The target was a bacterial GIY-YIG domain-containing protein, possibly represented here by a single domain, and the binder was a nanobody (VHH) of 113 residues. The site spanned a stretch of β-strand, parts of the nearby helices and both ends of the target chain.

Target sequence: MNYVYILKCVDGTLYTGWTNNLEKRLKAHSSGKGAKYTRCRLPVELVYYEVYEDKISAMKREYEIKKLKRNEKLELIKK

Starting nanobody sequence: EVQLVESGGGVVQPGGSLRLSCVASRIVNSFIILAWYRQTPGNQRDWLATIRIEGSTEYADSVKGRFTVSRDNAKNTVYLQMNSLRPEDTALYYCRDELLAYWGQGTLVTVSS

Predicted starting complex, target first:
Amino acid sequence: MNYVYILKCVDGTLYTGWTNNLEKRLKAHSSGKGAKYTRCRLPVELVYYEVYEDKISAMKREYEIKKLKRNEKLELIKK
Amino acid sequence: EVQLVESGGGVVQPGGSLRLSCVASRIVNSFIILAWYRQTPGNQRDWLATIRIEGSTEYADSVKGRFTVSRDNAKNTVYLQMNSLRPEDTALYYCRDELLAYWGQGTLVTVSS
């Protein structure tokens, strides 16, 4: 399984990622072993995820979400 | 908005069975970690069971052997099968997405003669 997710950082910014193990990845982010962007913005909160069987579909969706403006990401989270 | 909807509650006699369902209202393909809880008036919500997307399960000691959690990925639905029901199982039953910390509104189960 492949996961696309959005974290809300302490400064209110949004981080988009993909992973094949969301639980492990969330622990890594929260412990300061995640991405450079999130390490300086702890704590982080999971606010959205999508599940894909196919890795390519998940990576394509991550790219699409990263291109969204902030208000578009917020609309996605609220849906 | 993301919402979880529980269903299948009702009134049953002691020793009876019910099957509860939990579905998500948004376009999420599957639950990653879903748990069942229950609450009686004046008390905190008690954890009952957890099911993960890969199919592994955990149960509270109070319900082991009587309750079974399962999933139907085609329907994006998680079930709680409750057998050998007792009056003390009377409660409001909730499902929760354990990663997003989202709760459903609950479904009432009453076990009485």
């Amino acid at each position: 399984m492949n996961y696309v997710y959005i974290l809300k950082c302490v400064d209110g910014t949004l981080y988009t990622g993909w992973t094949n193990n969301l639980e492990k990845r969330l622990k890594a982010h929260s412990s300061g072993k995640g991405a450079k962007y999130t390490r300086c913005r702890l704590p982080v909160e999971l606010v959205y995820y999508e599940v894909y069987e196919d890795k390519i579909s998940a990576m394509k969706r991550e790219y699409e979400i990263k291109k969204l403006k902030r208000n578009e990401k917020l609309e996605l989270i609220k849906k | 908005e993301v919402q979880l909807v529980e269903s299948g509650g009702g009134v049953v006699q002691p020793g009876g069975s019910l099957r509860l369902s939990c579905v998500a209202s948004r376009i999420v393909n599957s639950f990653i970690i879903l748990a069942w809880y229950r609450q009686t008036p004046g008390n905190q919500r008690d954890w009952l069971a957890t099911i993960r997307i890969e199919g592994s399960t955990e149960y509270a000691d109070s319900v082991k052997g009587r309750f079974t959690v399962s999933r139907d990925n085609a329907k994006n639905t998680v079930y709680l099968q409750m057998n050998s029901l007792r009056p003390e199982d009377t409660a409001l039953y909730y499902c929760r997405d354990e990663l997003l910390a989202y709760w459903g509104q609950g479904t009432l189960v009453t076990v009485s003669s």

Residues are numbered sequentially along each chain, not by an antibody convention. All structures and effects came from computational prediction, and none was confirmed by experiment.

In the starting model, binder Ile32 in CDR1 lay against target Tyr3, Leu22, Tyr49 and Val51. In CDR3, Asp97 hydrogen-bonded to target Tyr49, while Leu100 covered the target strand from Leu46 to Tyr49. Arg52 in CDR2 formed a salt bridge with target Glu23. Each step made one or more changes to the binder and was compared with the baseline, the best design up to that point.

As for D97T in CDR3, the first step, the binder ended up with much worse predicted binding. Asp97 had both packed against target Tyr49 and hydrogen-bonded to it. The variant could not be placed reliably, but a neutral, branched threonine was probably a poor substitute for a carboxylate accepting that bond.

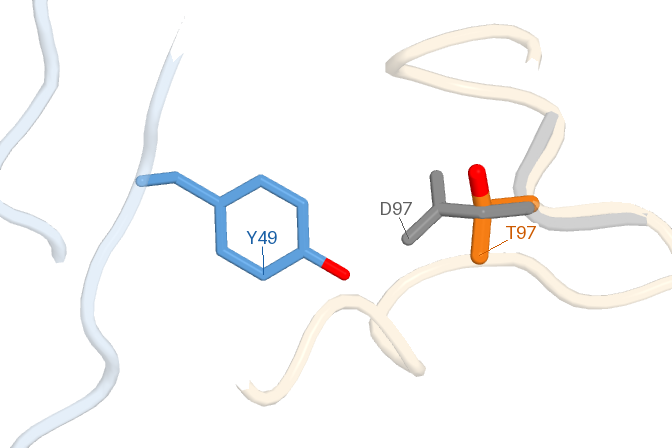
D97T beside target Tyr49, overlaid on the baseline pose, with the old side chain gray, the new one orange and target residues blue. Only one of the repeated predictions is pictured each time, with dashes for its possible hydrogen bonds; some don't hold up in repeat predictions, and the text doesn't count them.

Carrying S30T in CDR1 and I53Y in CDR2, the binder formed a weaker predicted interaction than the baseline. Ser30 had grazed target Tyr49 and Val51, and Ile53 had rested on target Met1. Both replacements added bulk, but without a dependable pose neither could be singled out.

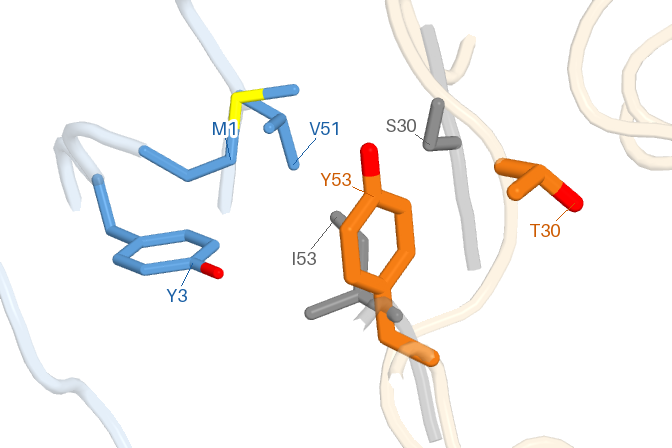
S30T and I53Y with target Met1, Tyr3 and Val51.

With F31Y and I33Q in CDR1, the modelled grip was looser than before. Tyr31 reached target Met1, Val51 and Glu53, hydrogen-bonding to the last, whereas Phe31 had only brushed Tyr49. However, Gln33 made little contact with target Glu23, and binder Ile32 lost its packing on target Tyr3, Leu22 and Tyr49. The new peripheral contacts apparently did not compensate for these losses.

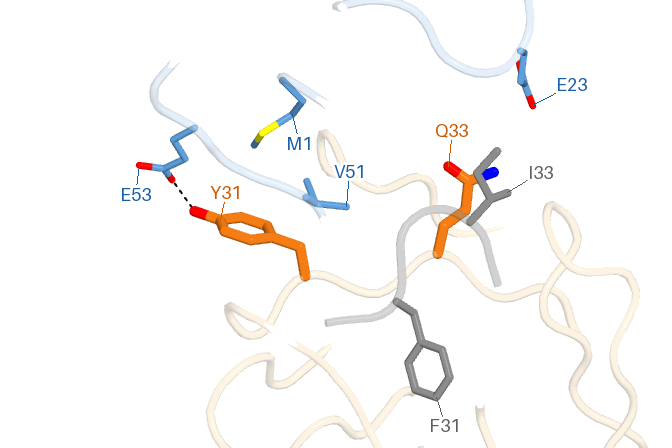
F31Y and I33Q with target Met1, Glu23, Val51 and Glu53, the old binder overlaid on the new pose.

When I33N in CDR1 and L100P in CDR3 were introduced, predicted binding weakened sharply, and no clear pose emerged. Asparagine put a polar group where Ile33 had packed on target Glu23. Proline, which is compact and constrains the backbone, may have been unable to cover the target strand as Leu100 had.

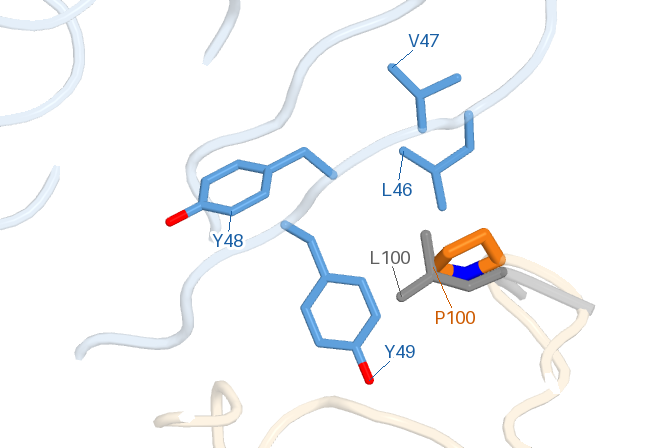
L100P with target Leu46, Val47, Tyr48 and Tyr49, overlaid on the baseline pose.

As for R52Y in CDR2 with L100I in CDR3, the binder was predicted to bind far worse, and its placement was uncertain. Tyrosine lacked the charge with which Arg52 had paired with target Glu23. Isoleucine remained hydrophobic but branched closer to the backbone, which might have spoiled the fit along the target strand.

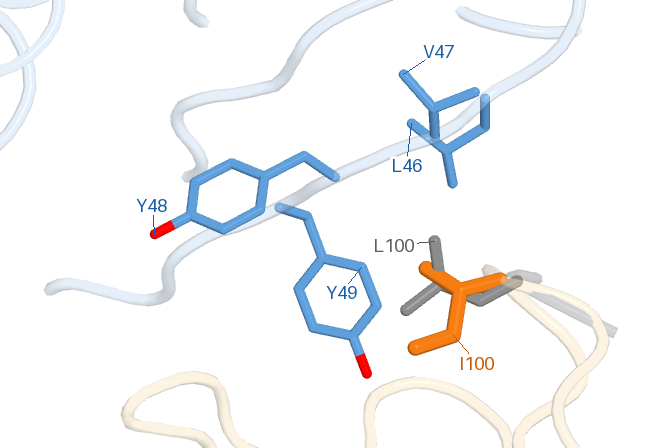
L100I with target Leu46, Val47, Tyr48 and Tyr49, overlaid on the baseline pose.

Carrying R26E and F31L in CDR1, the binder formed a much weaker computed interaction than the baseline. Arg26 had lain against target Tyr48 and Lys79, while Phe31 had contributed little. Reversing the charge near the target's C-terminus may have mattered, although no reliable structure was available to show it.

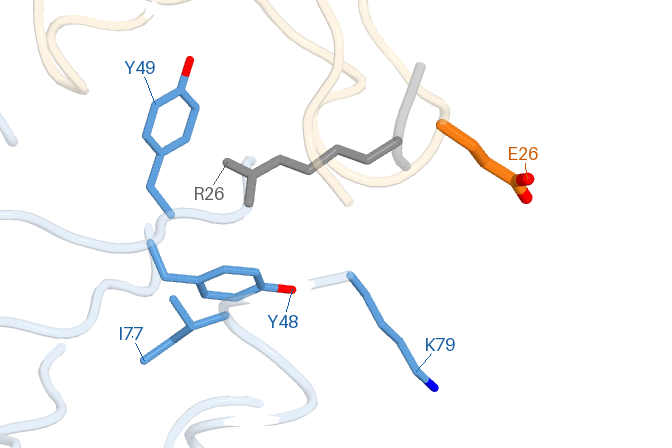
R26E with target Tyr48, Tyr49, Ile77 and Lys79, overlaid on the baseline pose.

The D97E variant's predicted grip was tighter than before, and it became the baseline. Glu97 in CDR3 kept the hydrogen bond and packing with target Tyr49. New backbone hydrogen bonds linked binder Glu1 to target Lys79, binder Val28 to target Val51, and binder Ile32 to target Tyr49. The extra methylene probably let the carboxylate hold its partner while CDR1 settled against the strand.

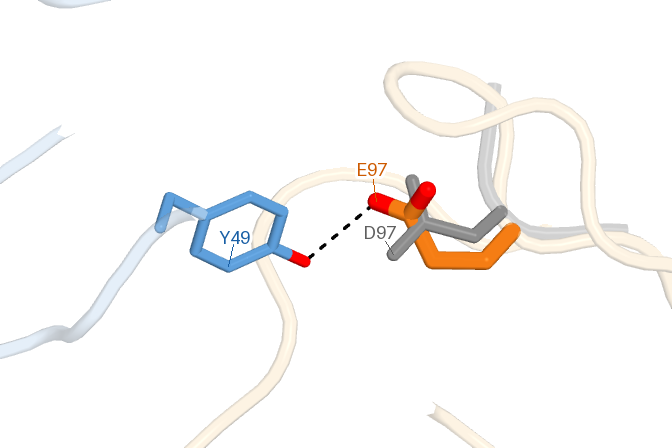
D97E beside target Tyr49.

When N29G in CDR1 and A101R in CDR3 were introduced, predicted binding improved, and both were carried forward. Gly29 gave up the packing and hydrogen bond that Asn29 had made with target Val51, but binder Ile32 now packed on that residue. Arg101 formed a salt bridge with target Glu45, where alanine had made no lasting contact. Either a more flexible loop or the new side chain could have accounted for the gain.

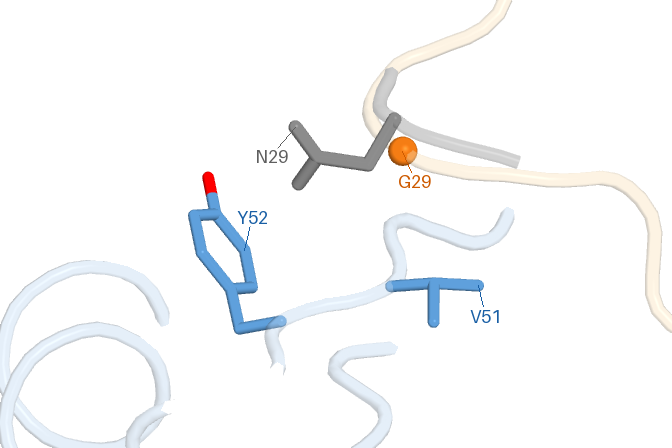
N29G with target Val51 and Tyr52.

As for R52K in CDR2 with L99Y in CDR3, the binder ended up with far worse modelled binding. Lys52 kept the salt bridge to target Glu23 but not arginine's packing. Tyr99 added target Leu22 and Leu26 to the Leu46 and Tyr49 that leucine had contacted. Meanwhile, binder Ile32 lost target Leu22 and binder Ile33 lost Glu23, suggesting that the larger ring crowded CDR1 away from the helix.

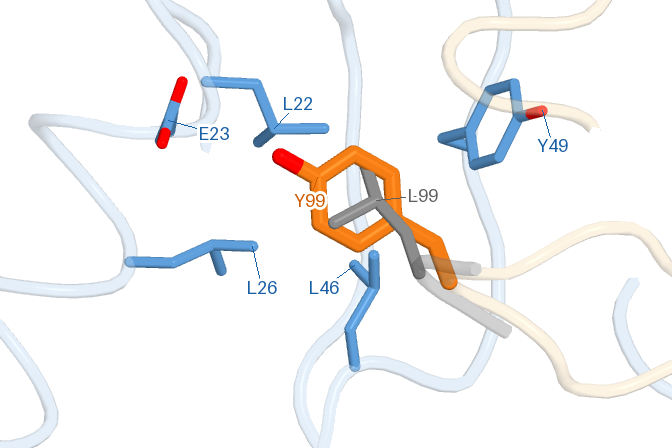
L99Y with target Leu22, Glu23, Leu26, Leu46 and Tyr49.

Carrying V28H in CDR1 and L100G in CDR3, the binder formed a far weaker predicted interaction, with no settled pose. Val28 had packed on target Glu50 and paired its backbone with Val51, an arrangement that histidine might have disturbed. Glycine left no side chain to cover the target strand from Leu46 to Tyr49.

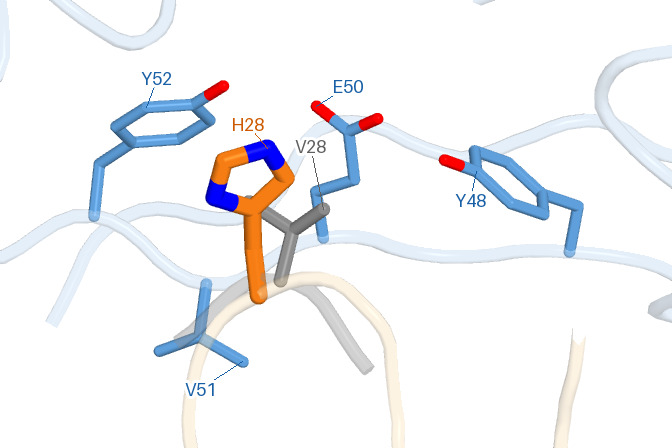
V28H with target Tyr48, Glu50, Val51 and Tyr52.

The R52H variant's computed grip was looser than before. Histidine at this CDR2 position scarcely reached target Glu23, losing both the salt bridge and the packing. Because the change was made alone, it gave direct support for the value of arginine's length and positive charge.

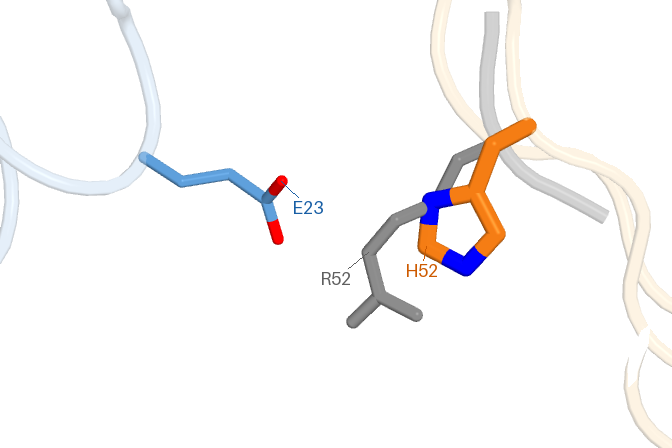
R52H beside target Glu23.

When E97F and L99F were introduced into CDR3, predicted binding weakened greatly, and the binder could not be positioned with confidence. Phe97 had no means of accepting the hydrogen bond from target Tyr49. Phe99 may also have been too bulky for the space that leucine had filled beside target Leu46 and Tyr49.

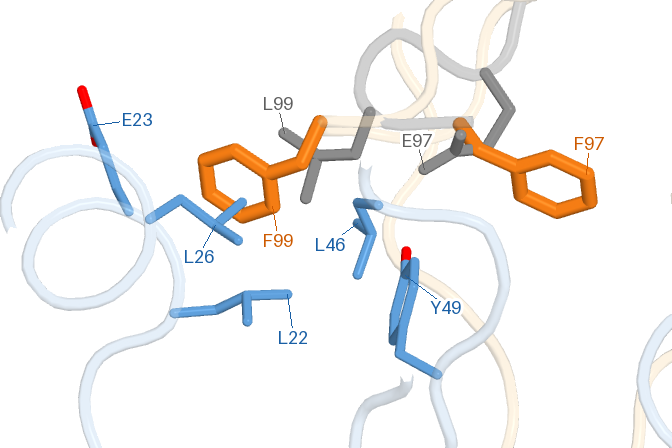
E97F and L99F with target Leu22, Glu23, Leu26, Leu46 and Tyr49.

As for I33L in CDR1 with R52N in CDR2, the binder was expected to bind much worse. Both original residues had engaged target Glu23. Leu33 only skimmed it and the short, neutral Asn52 made no persistent contact, so the loss probably reflected a poorer hold on that helix.

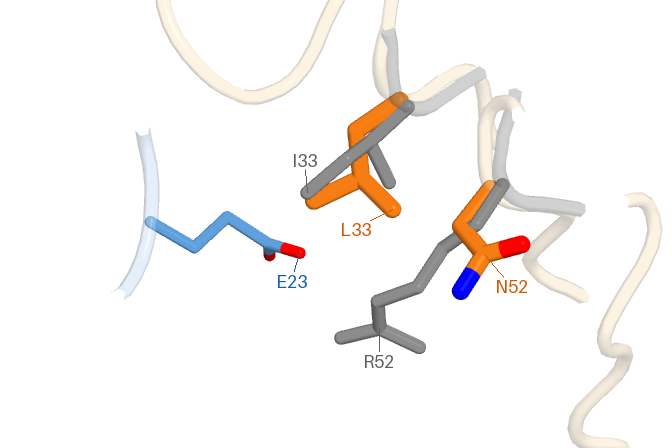
I33L and R52N beside target Glu23.

Carrying S30L in CDR1 and I53S in CDR2, the binder formed a much weaker modelled interaction and lacked a reliable pose. Ser30 had lightly touched target Tyr49 and Val51, and Ile53 had done the same with target Met1, Tyr3 and Val51. Such marginal contacts did not explain so large a drop.

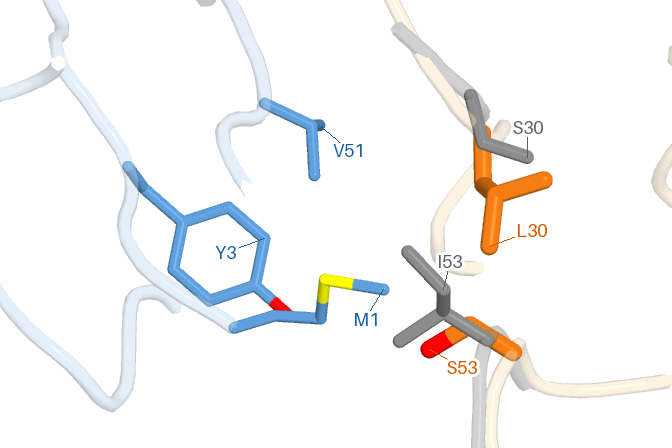
S30L and I53S with target Met1, Tyr3 and Val51.

The I32P variant's predicted grip was far looser than before. Proline in CDR1 still packed on target Tyr3 and Tyr49, but it lost Leu22, Val51 and the backbone hydrogen bond to Tyr49. The salt bridge from binder Arg101 also disappeared. Having no amide hydrogen and less reach, proline probably failed in both of isoleucine's roles.

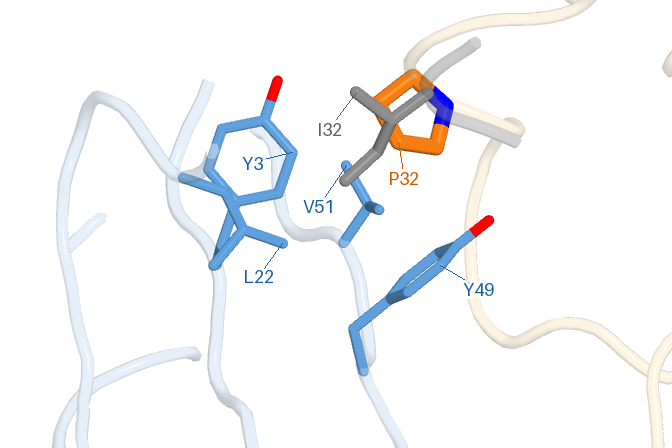
I32P with target Tyr3, Leu22, Tyr49 and Val51.

When R26K and I32M were introduced into CDR1, predicted binding weakened. Lys26 lost the faint contact that arginine had retained with target Lys79. Met32 preserved the backbone hydrogen bond and most of the packing but missed target Val51, suggesting that an unbranched chain filled this patch less well.

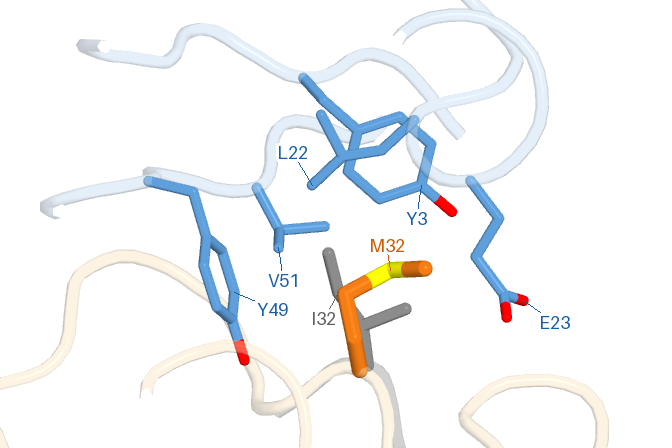
I32M with target Tyr3, Leu22, Glu23, Tyr49 and Val51.

As for S30Q with I32F in CDR1, the binder ended up with much worse computed binding. Gln30 made only glancing contacts. Phe32 kept the backbone hydrogen bond but exchanged target Val51 for Glu23, while binder Ile33 and Arg52 stopped packing on Glu23. The ring may have displaced its neighbours.

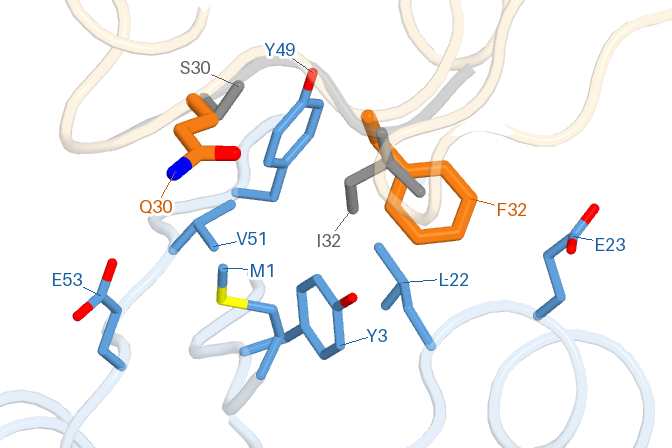
S30Q and I32F with target Met1, Tyr3, Leu22, Glu23, Tyr49, Val51 and Glu53.

Carrying V28T in CDR1 and L100T in CDR3, the binder formed a far weaker predicted interaction than the baseline. Thr28 retained valine's contacts and added target Tyr52, whereas Thr100 lost target Val47 and Tyr48. Binder Leu99 shifted from target Tyr49 toward Leu22, and the Arg101 salt bridge broke. The smaller, more polar residue at position 100 was the likelier cause, though it was not tested alone.

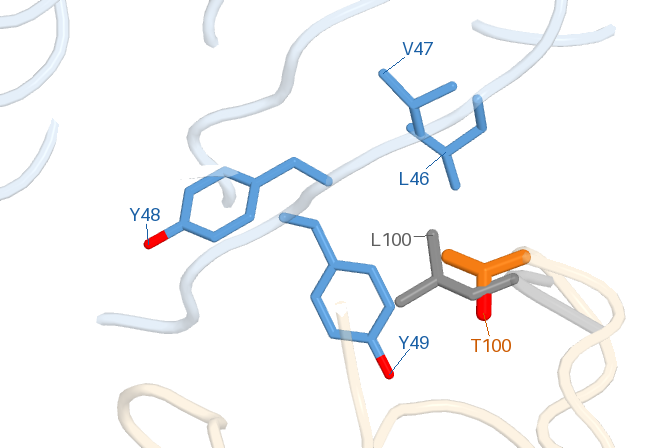
L100T with target Leu46, Val47, Tyr48 and Tyr49.

With F31A in CDR1 and R101I in CDR3, the modelled grip was tighter than before, and both changes were kept. Ala31, like phenylalanine, only brushed target Tyr49. Ile101 gave up the salt bridge to target Glu45 and made no stable contact, and binder Leu100 lost target Tyr48. However, binder Ile27 gained packing on target Tyr49, and binder Ile53 returned to target Met1. The benefit therefore seemed indirect, perhaps from reseated loops, and could not be assigned to either change.

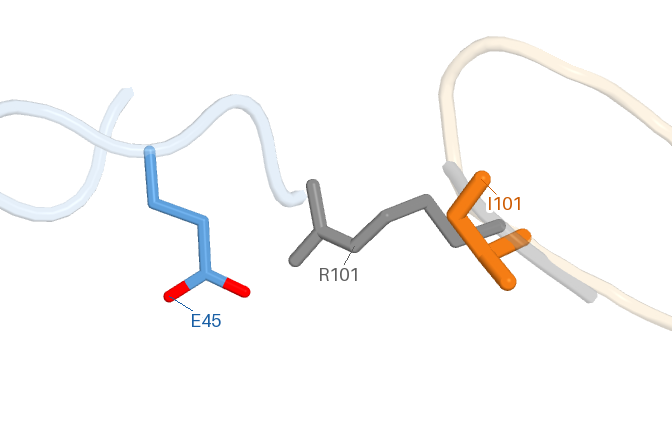
R101I beside target Glu45.

This design was the best overall, combining N29G, F31A, D97E and A101I (reached by way of arginine). Its interface was modelled with confidence, and its predicted binding was far better than that of the starting nanobody.

Final nanobody sequence: EVQLVESGGGVVQPGGSLRLSCVASRIVGSAIILAWYRQTPGNQRDWLATIRIEGSTEYADSVKGRFTVSRDNAKNTVYLQMNSLRPEDTALYYCREELLIYWGQGTLVTVSS

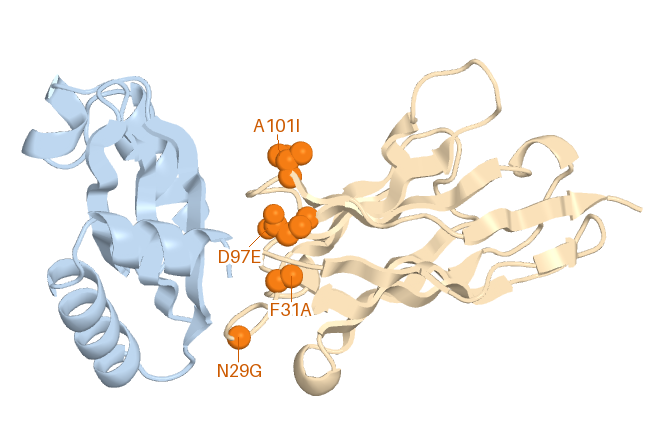
The final complex, with the target pale blue, the binder pale orange and side chains that differ from the start as orange spheres.

Overall, the predictions favored a binder built around target Tyr49 and its strand. Binder position 97 needed a carboxylate to hydrogen-bond with Tyr49, and glutamate was preferred to aspartate. Position 32 favored isoleucine, which spanned target Tyr3, Leu22, Tyr49 and Val51 while keeping a backbone hydrogen bond. Position 52 favored arginine opposite target Glu23, with Ile33 packed alongside. Leucines at 99 and 100 covered the strand, although their replacements were only tested with other changes. Backbone pairing from binder Val28 and Glu1 secured target Val51 and the C-terminus.

The predictions disfavored proline at binder position 32, loss of the carboxylate at 97 and shorter or neutral residues at 52. Less certainly, they argued against aromatic rings at 32 and 99 and against small or polar residues at 100. Small side chains were acceptable at 29 and 31, and the salt bridge to target Glu45 was dispensable. Extra contacts at the margins did not help when they came with a disrupted hydrophobic centre.